# A minibinder against an Actinomycetes protein-tyrosine-phosphatase

Target sequence: MTTTLRLPRAEGKVFSDVGLPGQTGAMTTRIMTVCTGNICRSPMAEVVLRSRLADAGLDDVVVDSTGVSGEEHGNPVDPRARRVLREHGYEVPDHAARQVSAEQLGDRDLVLPMTAQHARVLRRLAASAGVDDSHVVMYRAFDPSAPASDGDSADLDIADPWYGDQDGFVECLAQIEAAADGVVERVRALNGA

Starting binder: MSDAEYQREMRRLFREFYRLLRTPRNREELRRAIRERRRRFSGSPKLQRLLDYFEEYLDELEQ

Predicted structure:
């Protein structure tokens, strides 16, 4: 029996919850999508996955997104990405771009980089922080029609739509949607459903 | 407008417009900046469409 002497009288007397709130979410599956600036691809994927997980009745799943760069910190979703999502029936919540941290990387059950380069950055971050990276899987690995791959392949990249026209955002959304059901299936397996 | 020129102008536009968009009190300034850019870049359909998207977003935030 390990005895903890951090709290002298009763644990209920502590000034804050003793690491229990949100941490007891062991039944909560946490998914994070990752792109570069966190204003186009990863927020779009976050929105789509949240919708599909809700449709599948998976209420114990939370989805967020980050970028490997902090260059867009605090910025909302790209208006072109917002437009294509709304045209396809998705609600786009308030968003503030943020850079991924080693703590976030270690605190997620599934991390979904949009490109092979994003995956490489995440694996280097994990290695430098001593965090396991087996839960880092390229987003399009879950698309049954995408090229087969044994690892992080650029053939599975979702191209950056930022530099193109609106057709690029439509294509980005289509690629995101094509893999979404596979991600939902992976989450269902993680939950033991 | 060349692709390189478009990309440079688009980067400048995003940097300025995101700064203004994040702060509600600056949204009238953003509308003025959109109008100025529409005049200055009247010959660029790509930039005009980008301005449409920003204006649409701004309209929705102000509802």
């Amino acid at each position: 029996m390990t005895t903890t002497l951090r709290l002298p009288r009763a644990e209920g007397k502590v000034f804050s919850d003793v690491g229990l709130p949100g941490q007891t979410g062991a039944m909560t599956t946490r998914i994070m999508t990752v792109c570069t600036g966190n204003i186009c691809r990863s927020p779009m994927a976050e929105v789509v996955l949240r919708s599909r997980l809700a449709d599948a009745g998976l209420d114990d799943v939370v989805v967020d997104s980050t970028g490997v760069s902090g260059e867009e910190h605090g910025n909302p979703v790209d208006p072109r990405a917002r437009r294509v999502l709304r045209e396809h029936g998705y609600e786009v919540p308030d968003h503030a771009a943020r850079q991924v941290s080693a703590e976030q990387l270690g605190d997620r059950d599934l991390v979904l980089p949009m490109t092979a380069q994003h995956a490489r950055v995440l694996r280097r971050l994990a290695a430098s922080a001593g965090v396991d990276d087996s839960h880092v899987v390229m987003y399009r690995a879950f698309d049954p029609s995408a090229p087969a791959s044994d690892g992080d392949s650029a053939d599975l990249d979702i191209a950056d739509p930022w530099y193109g026209d609106q057709d690029g955002f439509v294509e980005c959304l289509a690629q995101i949607e094509a893999a979404a059901d596979g991600v939902v299936e992976r989450v269902r397996a993680l939950n033991g459903a | 407008m060349s692709d390189a020129e478009y990309q440079r102008e688009m980067r400048r536009l995003f940097r300025e417009f995101y700064r203004l968009l994040r702060t509600p009190r600056n949204r009238e300034e953003l509308r003025r900046a959109i109008r100025e850019r529409r005049r200055r870049f009247s010959g660029s359909p790509k930039l005009q469409r980008l301005l449409d998207y920003f204006e649409e977003y701004l309209d929705e935030l102000e509802q």

All structures here are computer models, and every effect on binding is predicted from them rather than measured.

## 1. Q7E

Binder Q7, in helix 1, lies against target Y163 and hydrogen-bonds to its backbone. Carrying Q7E, the binder probably binds no differently from its parent, the starting design. E7 has no steady contact, so the glutamine's interactions look dispensable. The parent stays.

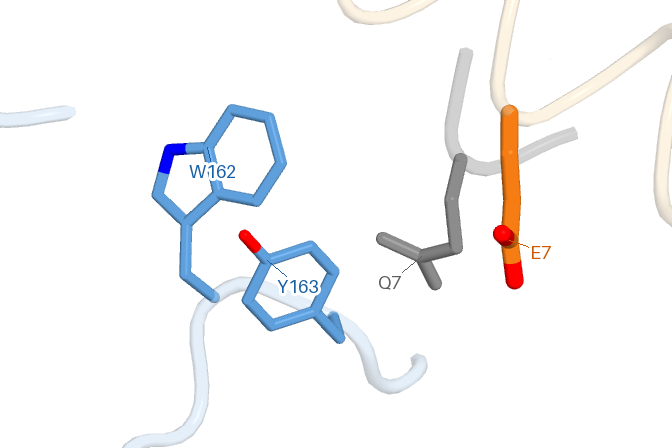
Q7E beside target W162 and Y163, with the old side chain gray, the new one orange and target residues blue. These views use one predicted model apiece and draw its polar contacts as dashes; only those that persist from model to model count as bonds in the text.

## 2. N26T

Binder N26 sits in a loop, with no steady target contact. N26T seems to enhance affinity, and this mutant becomes the parent.

T26 makes no lasting contact either. Elsewhere, binder F17 meets target P79 and binder Y53 hydrogen-bonds to target Q166, while hydrogen bonds from binder Y18 to the target's D78 backbone and from binder R22 to target N75 disappear. The benefit may be indirect; the contacts do not explain it.

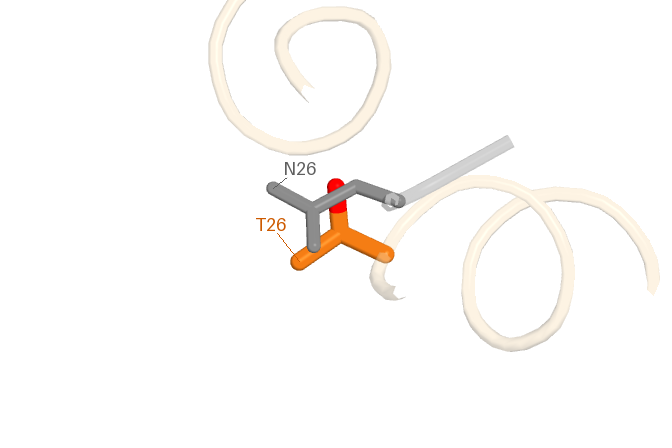
N26T, with no target residue near enough to draw.

## 3. F14H, Y18F, R49Q

Binder F14 rests against target D78, P79, R80 and W162. Its helix 1 neighbor Y18 touches target N75 and P76 and hydrogen-bonds to the P76 backbone, while binder R49 has no steady partner. Compared with the parent, the triple mutant is predicted to bind far worse, and is dropped.

H14 hydrogen-bonds to target D78 and still touches W162, and Q49 grazes target Q166. F18 keeps ring contacts but lacks the hydroxyl for the backbone bond, a plausible cost that this mutant cannot isolate.

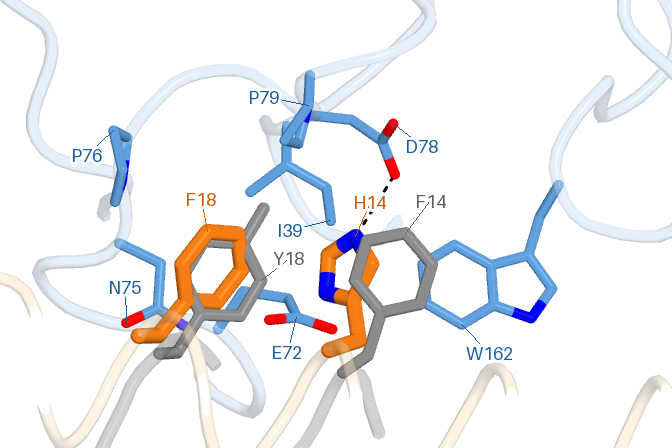
Y18F and F14H among target N75, P76, D78, P79 and W162.

## 4. R11Q, Y18A, E60R

Binder R11 leans on target W162, binder Y18 holds target N75 and P76, and binder E60, in helix 3, forms salt bridges with target R82 and R86. When the three changes enter the parent, predicted binding declines sharply, so none is kept.

The mutant cannot be placed reliably on the target. Losing the tyrosine ring and facing two arginines with another positive charge could both contribute.

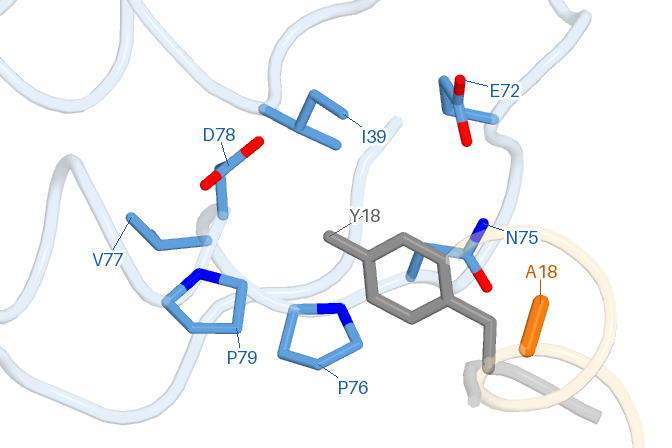
Y18A laid onto the parent's pose, near target N75, P76, D78 and P79.

## 5. F14N, F17L, Y18W

These three binder aromatics cover target W162 and the stretch from N75 to R80, with F17 against P79. Carrying all three changes, the binder is probably far weaker, and the parent stands.

The pose shifts. N14 retains only target W162, L17 loses steady contact, and W18 touches target P76 and P79 without the backbone bond. A bigger ring at 18 apparently cannot compensate for the combined losses.

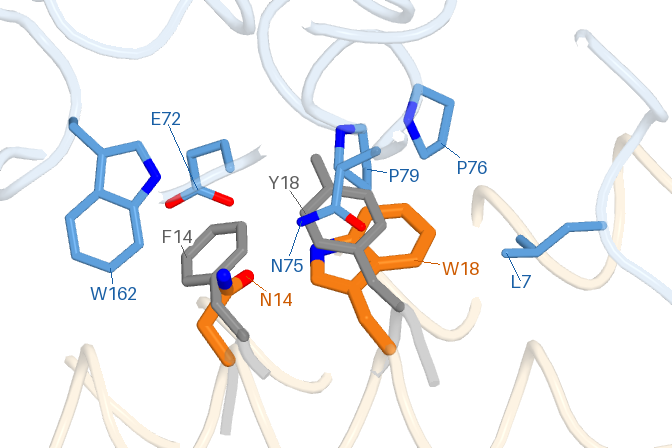
Y18W and F14N near target N75, P76, P79 and W162, with the old binder laid onto the new pose.

## 6. Y18F, R22A, L50I

Binder Y18 hydrogen-bonds to the target's P76 backbone, while binder R22 and L50 only brush target N75 and R80, respectively. Together the changes seem to diminish affinity greatly, and are discarded.

No dependable binding pose emerges. Since the other two contacts are light, suspicion falls on the missing tyrosine hydroxyl, though a β-branched isoleucine could also unsettle helix 3.

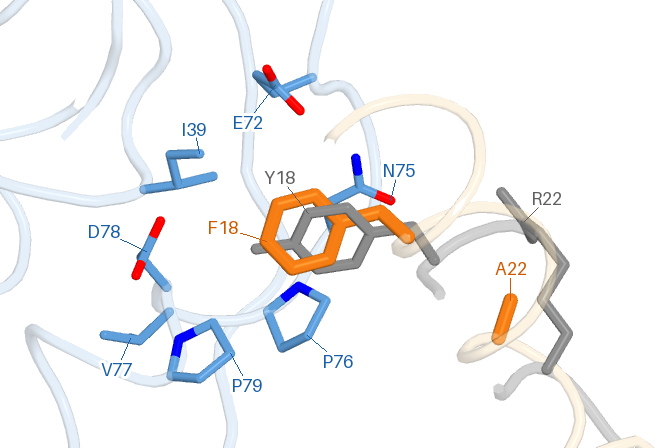
Y18F and R22A near target N75, P76, D78 and P79.

## 7. R11F

Binder R11 lies against target W162. Set against the parent, the R11F mutant is predicted to bind worse, and is not kept.

F11 touches both target W162 and Y163. Binder R22 regains its hydrogen bond to target N75, but binder Y53 loses its bond to target Q166. Extra aromatic contact is evidently not enough; a flexible side chain with a polar tip may suit this site better.

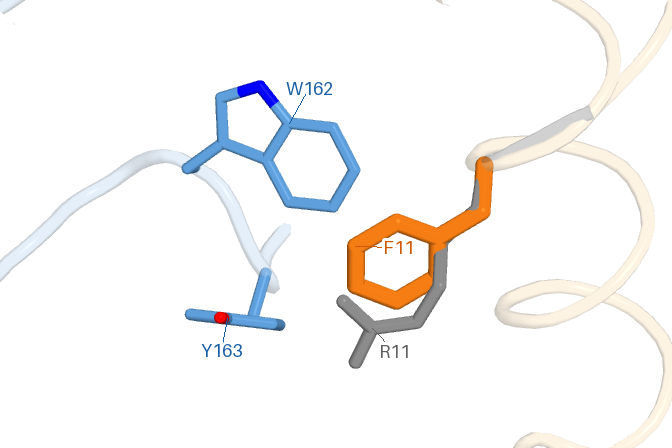
R11F beside target W162 and Y163.

## 8. M10H, F17M, L50V

Binder M10 nestles against target W162 and Y163, binder F17 touches target P79, and binder L50 skims target R80. When these changes are introduced, modelled binding falls steeply, so the parent remains.

H10 keeps target W162 and hydrogen-bonds to R80, but leaves Y163. M17 and V50 have no steady contacts, and binder Y18 loses its backbone bond. New polar contacts, including binder R22 to target N75, seem not to repay the lost hydrophobic packing.

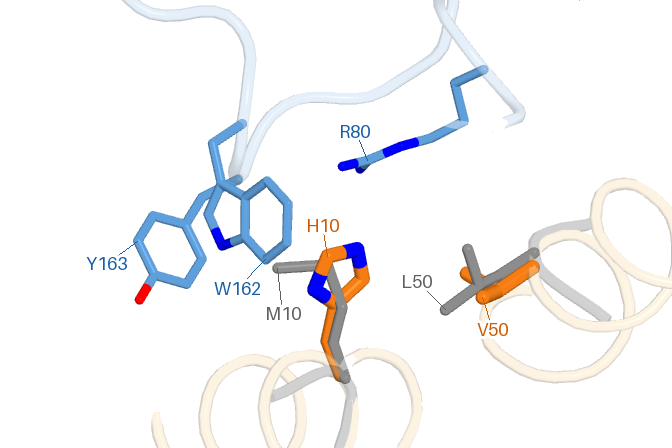
M10H and L50V near target R80, W162 and Y163.

## 9. Q7G, Y53A, F54W

Binder Q7 now only grazes target Y163. In helix 3, Y53 spans target P79, R80, R83 and Q166, hydrogen-bonding to the last, and F54 touches target P79. Carrying these three changes, the binder is probably stronger, and it becomes the parent.

G7 still grazes target Y163, A53 keeps P79 and R80, and W54 stays on P79, which binder F17 leaves. Binder K46 now touches target D165, and binder R49 forms a salt bridge with it. A small residue beside a larger ring may let helix 3 settle toward that aspartate, but no single change can be credited.

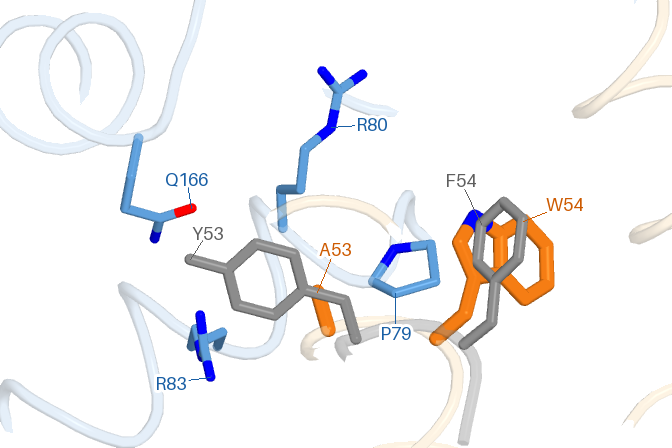
Y53A and F54W facing target P79, R80, R83 and Q166.

## 10. F14H, Y18F, K46R

In this parent, binder F14 touches target D78, R80 and W162. Binder Y18 meets target I39, N75 and P76, with its backbone bond intact, and binder K46 lies against target D165. The changes seem to diminish affinity, and are set aside.

H14 hydrogen-bonds to target E72 and keeps W162, while R46 preserves both the charge and the contact with target D165. F18 loses target I39 and the backbone bond, again making the hydroxyl a suspect.

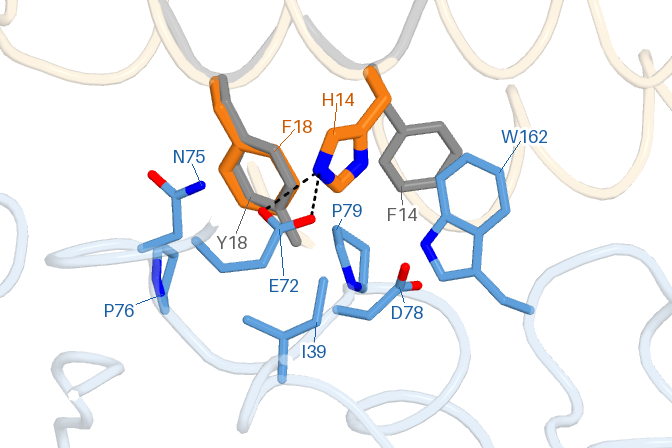
Y18F and F14H near target I39, E72, P76 and W162, with the old binder laid onto the new pose.

## 11. M10D

Binder M10 contacts the rings of target W162 and Y163. The M10D mutant is predicted to bind far worse than the parent, and is dropped.

D10 finds no steady partner and the pose shifts. Binder F14 trades target D78 and R80 for Y163, and binder R11 loses its hydrogen bond to Y163. A short, charged side chain probably cannot replace methionine's nonpolar surface against these rings.

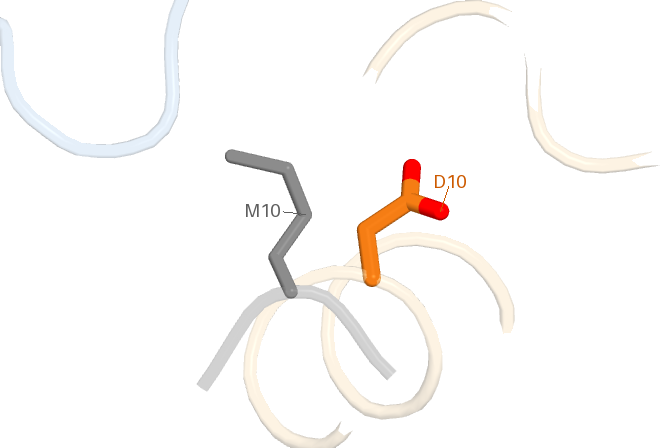
M10D with the old binder laid onto the new pose and no target residue near enough to draw.

## 12. F14H

Binder F14 sits among target D78, R80 and W162. When F14H alone is introduced, predicted binding holds steady, and the parent is retained.

H14 keeps a ring against target W162 and hydrogen-bonds to E72, perhaps offsetting the contacts it gives up. Binder Y6 also reaches target Y163. This suggests that mutant 10 suffers from Y18F, K46R or the combination, rather than from histidine alone.

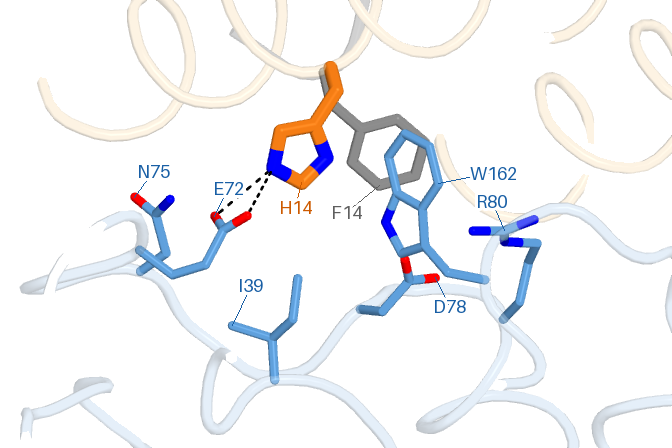
F14H among target E72, D78, R80 and W162.

## 13. S2T

Binder S2, in the N-terminal loop, has no steady target contact. Carrying S2T, the binder probably matches the parent, which stays. T2 is equally uninvolved, as expected of a conservative change outside the interface.

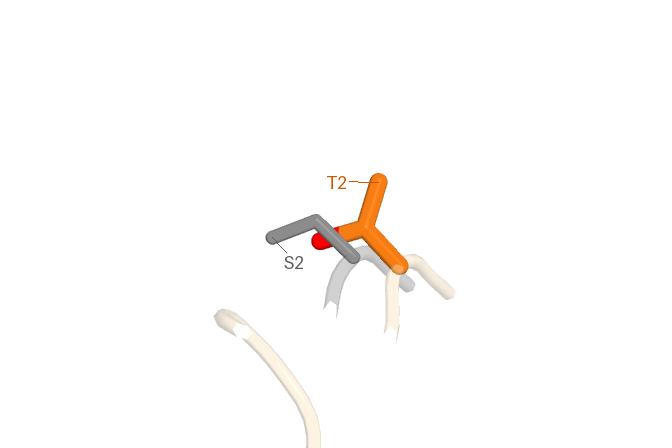
S2T, with no target residue close enough to show.

## 14. F14H, L21A, W54F

Binder F14 touches target D78, R80 and W162, while binder L21 and W54 cover target P76 and P79, respectively. These changes seem to diminish affinity severely, and are not carried forward.

H14 hydrogen-bonds to target D78, A21 loses P76, and F54 still touches P79. Binder R11 loses its bond to target Y163. Since F14H alone is tolerated, reduced coverage of the two prolines is the likelier cause.

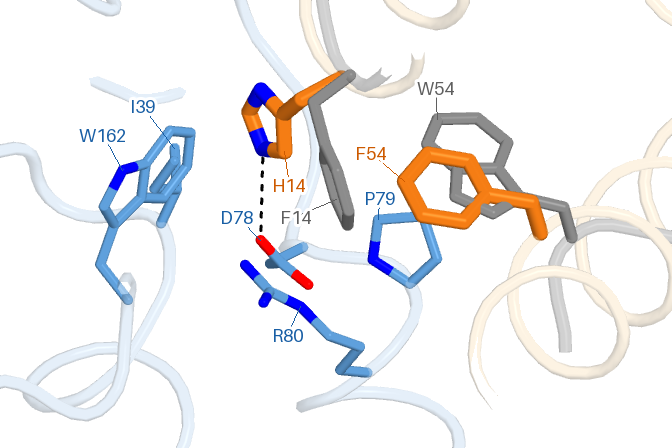
F14H and W54F near target D78, P79, R80 and W162, with the old binder laid onto the new pose.

## 15. W54L

Binder W54 rests on target P79. Compared with the parent, the W54L mutant is predicted to bind far worse, and is discarded.

L54 still touches target P79, now joined by binder F17, but binder Y18 loses its bond to the target's P76 backbone. Proline stacks well against aromatic faces, and the broad indole may also brace the binder in a way leucine cannot.

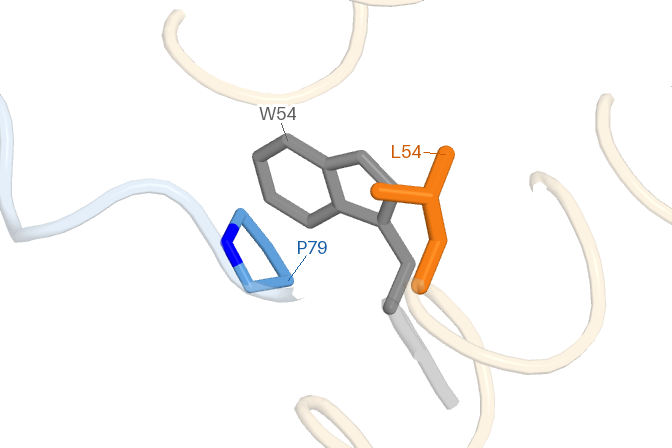
W54L against target P79.

## What the target favors

The best design is mutant 9, carrying Q7G, N26T, Y53A and F54W. Its interface is modelled with confidence, and it is predicted to bind far better than the starting design.

Final binder: MSDAEYGREMRRLFREFYRLLRTPRTREELRRAIRERRRRFSGSPKLQRLLDAWEEYLDELEQ

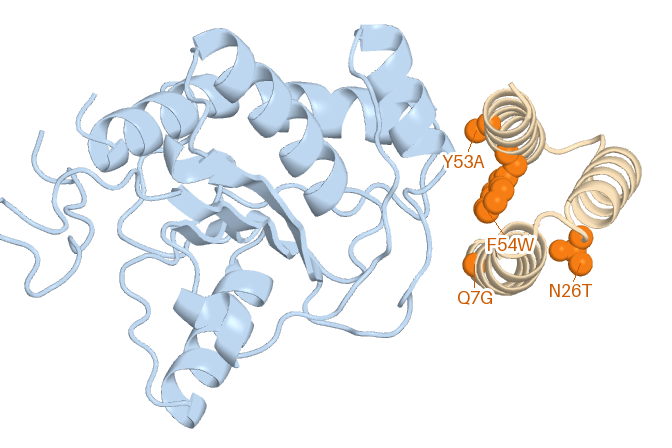
The final complex, with the target pale blue, the binder pale orange and side chains that differ from the start as orange spheres.

On binder helix 1, the predictions favor nonpolar M10 and long, polar-tipped R11 against target W162 and Y163, with a ring at 14, either phenylalanine or histidine. Binder Y18 offers both a ring and a hydrogen bond to the target's P76 backbone, and L21 adds cover on that proline. Every mutant replacing Y18 fares worse, although each carries other changes.

On binder helix 3, they favor tryptophan at 54 over target P79, beside a small residue at 53. Binder Y57 also covers both prolines. Around this core, binder K46 and R49 face target D165, while binder E56 and E60 pair with target R83 and R82/R86, respectively. None of these charge pairs is tested alone.

The predictions argue against aspartate at binder position 10, phenylalanine at 11 and leucine at 54 and, less directly, against removing the Y18 hydroxyl or trimming the side chains that cover the target's prolines.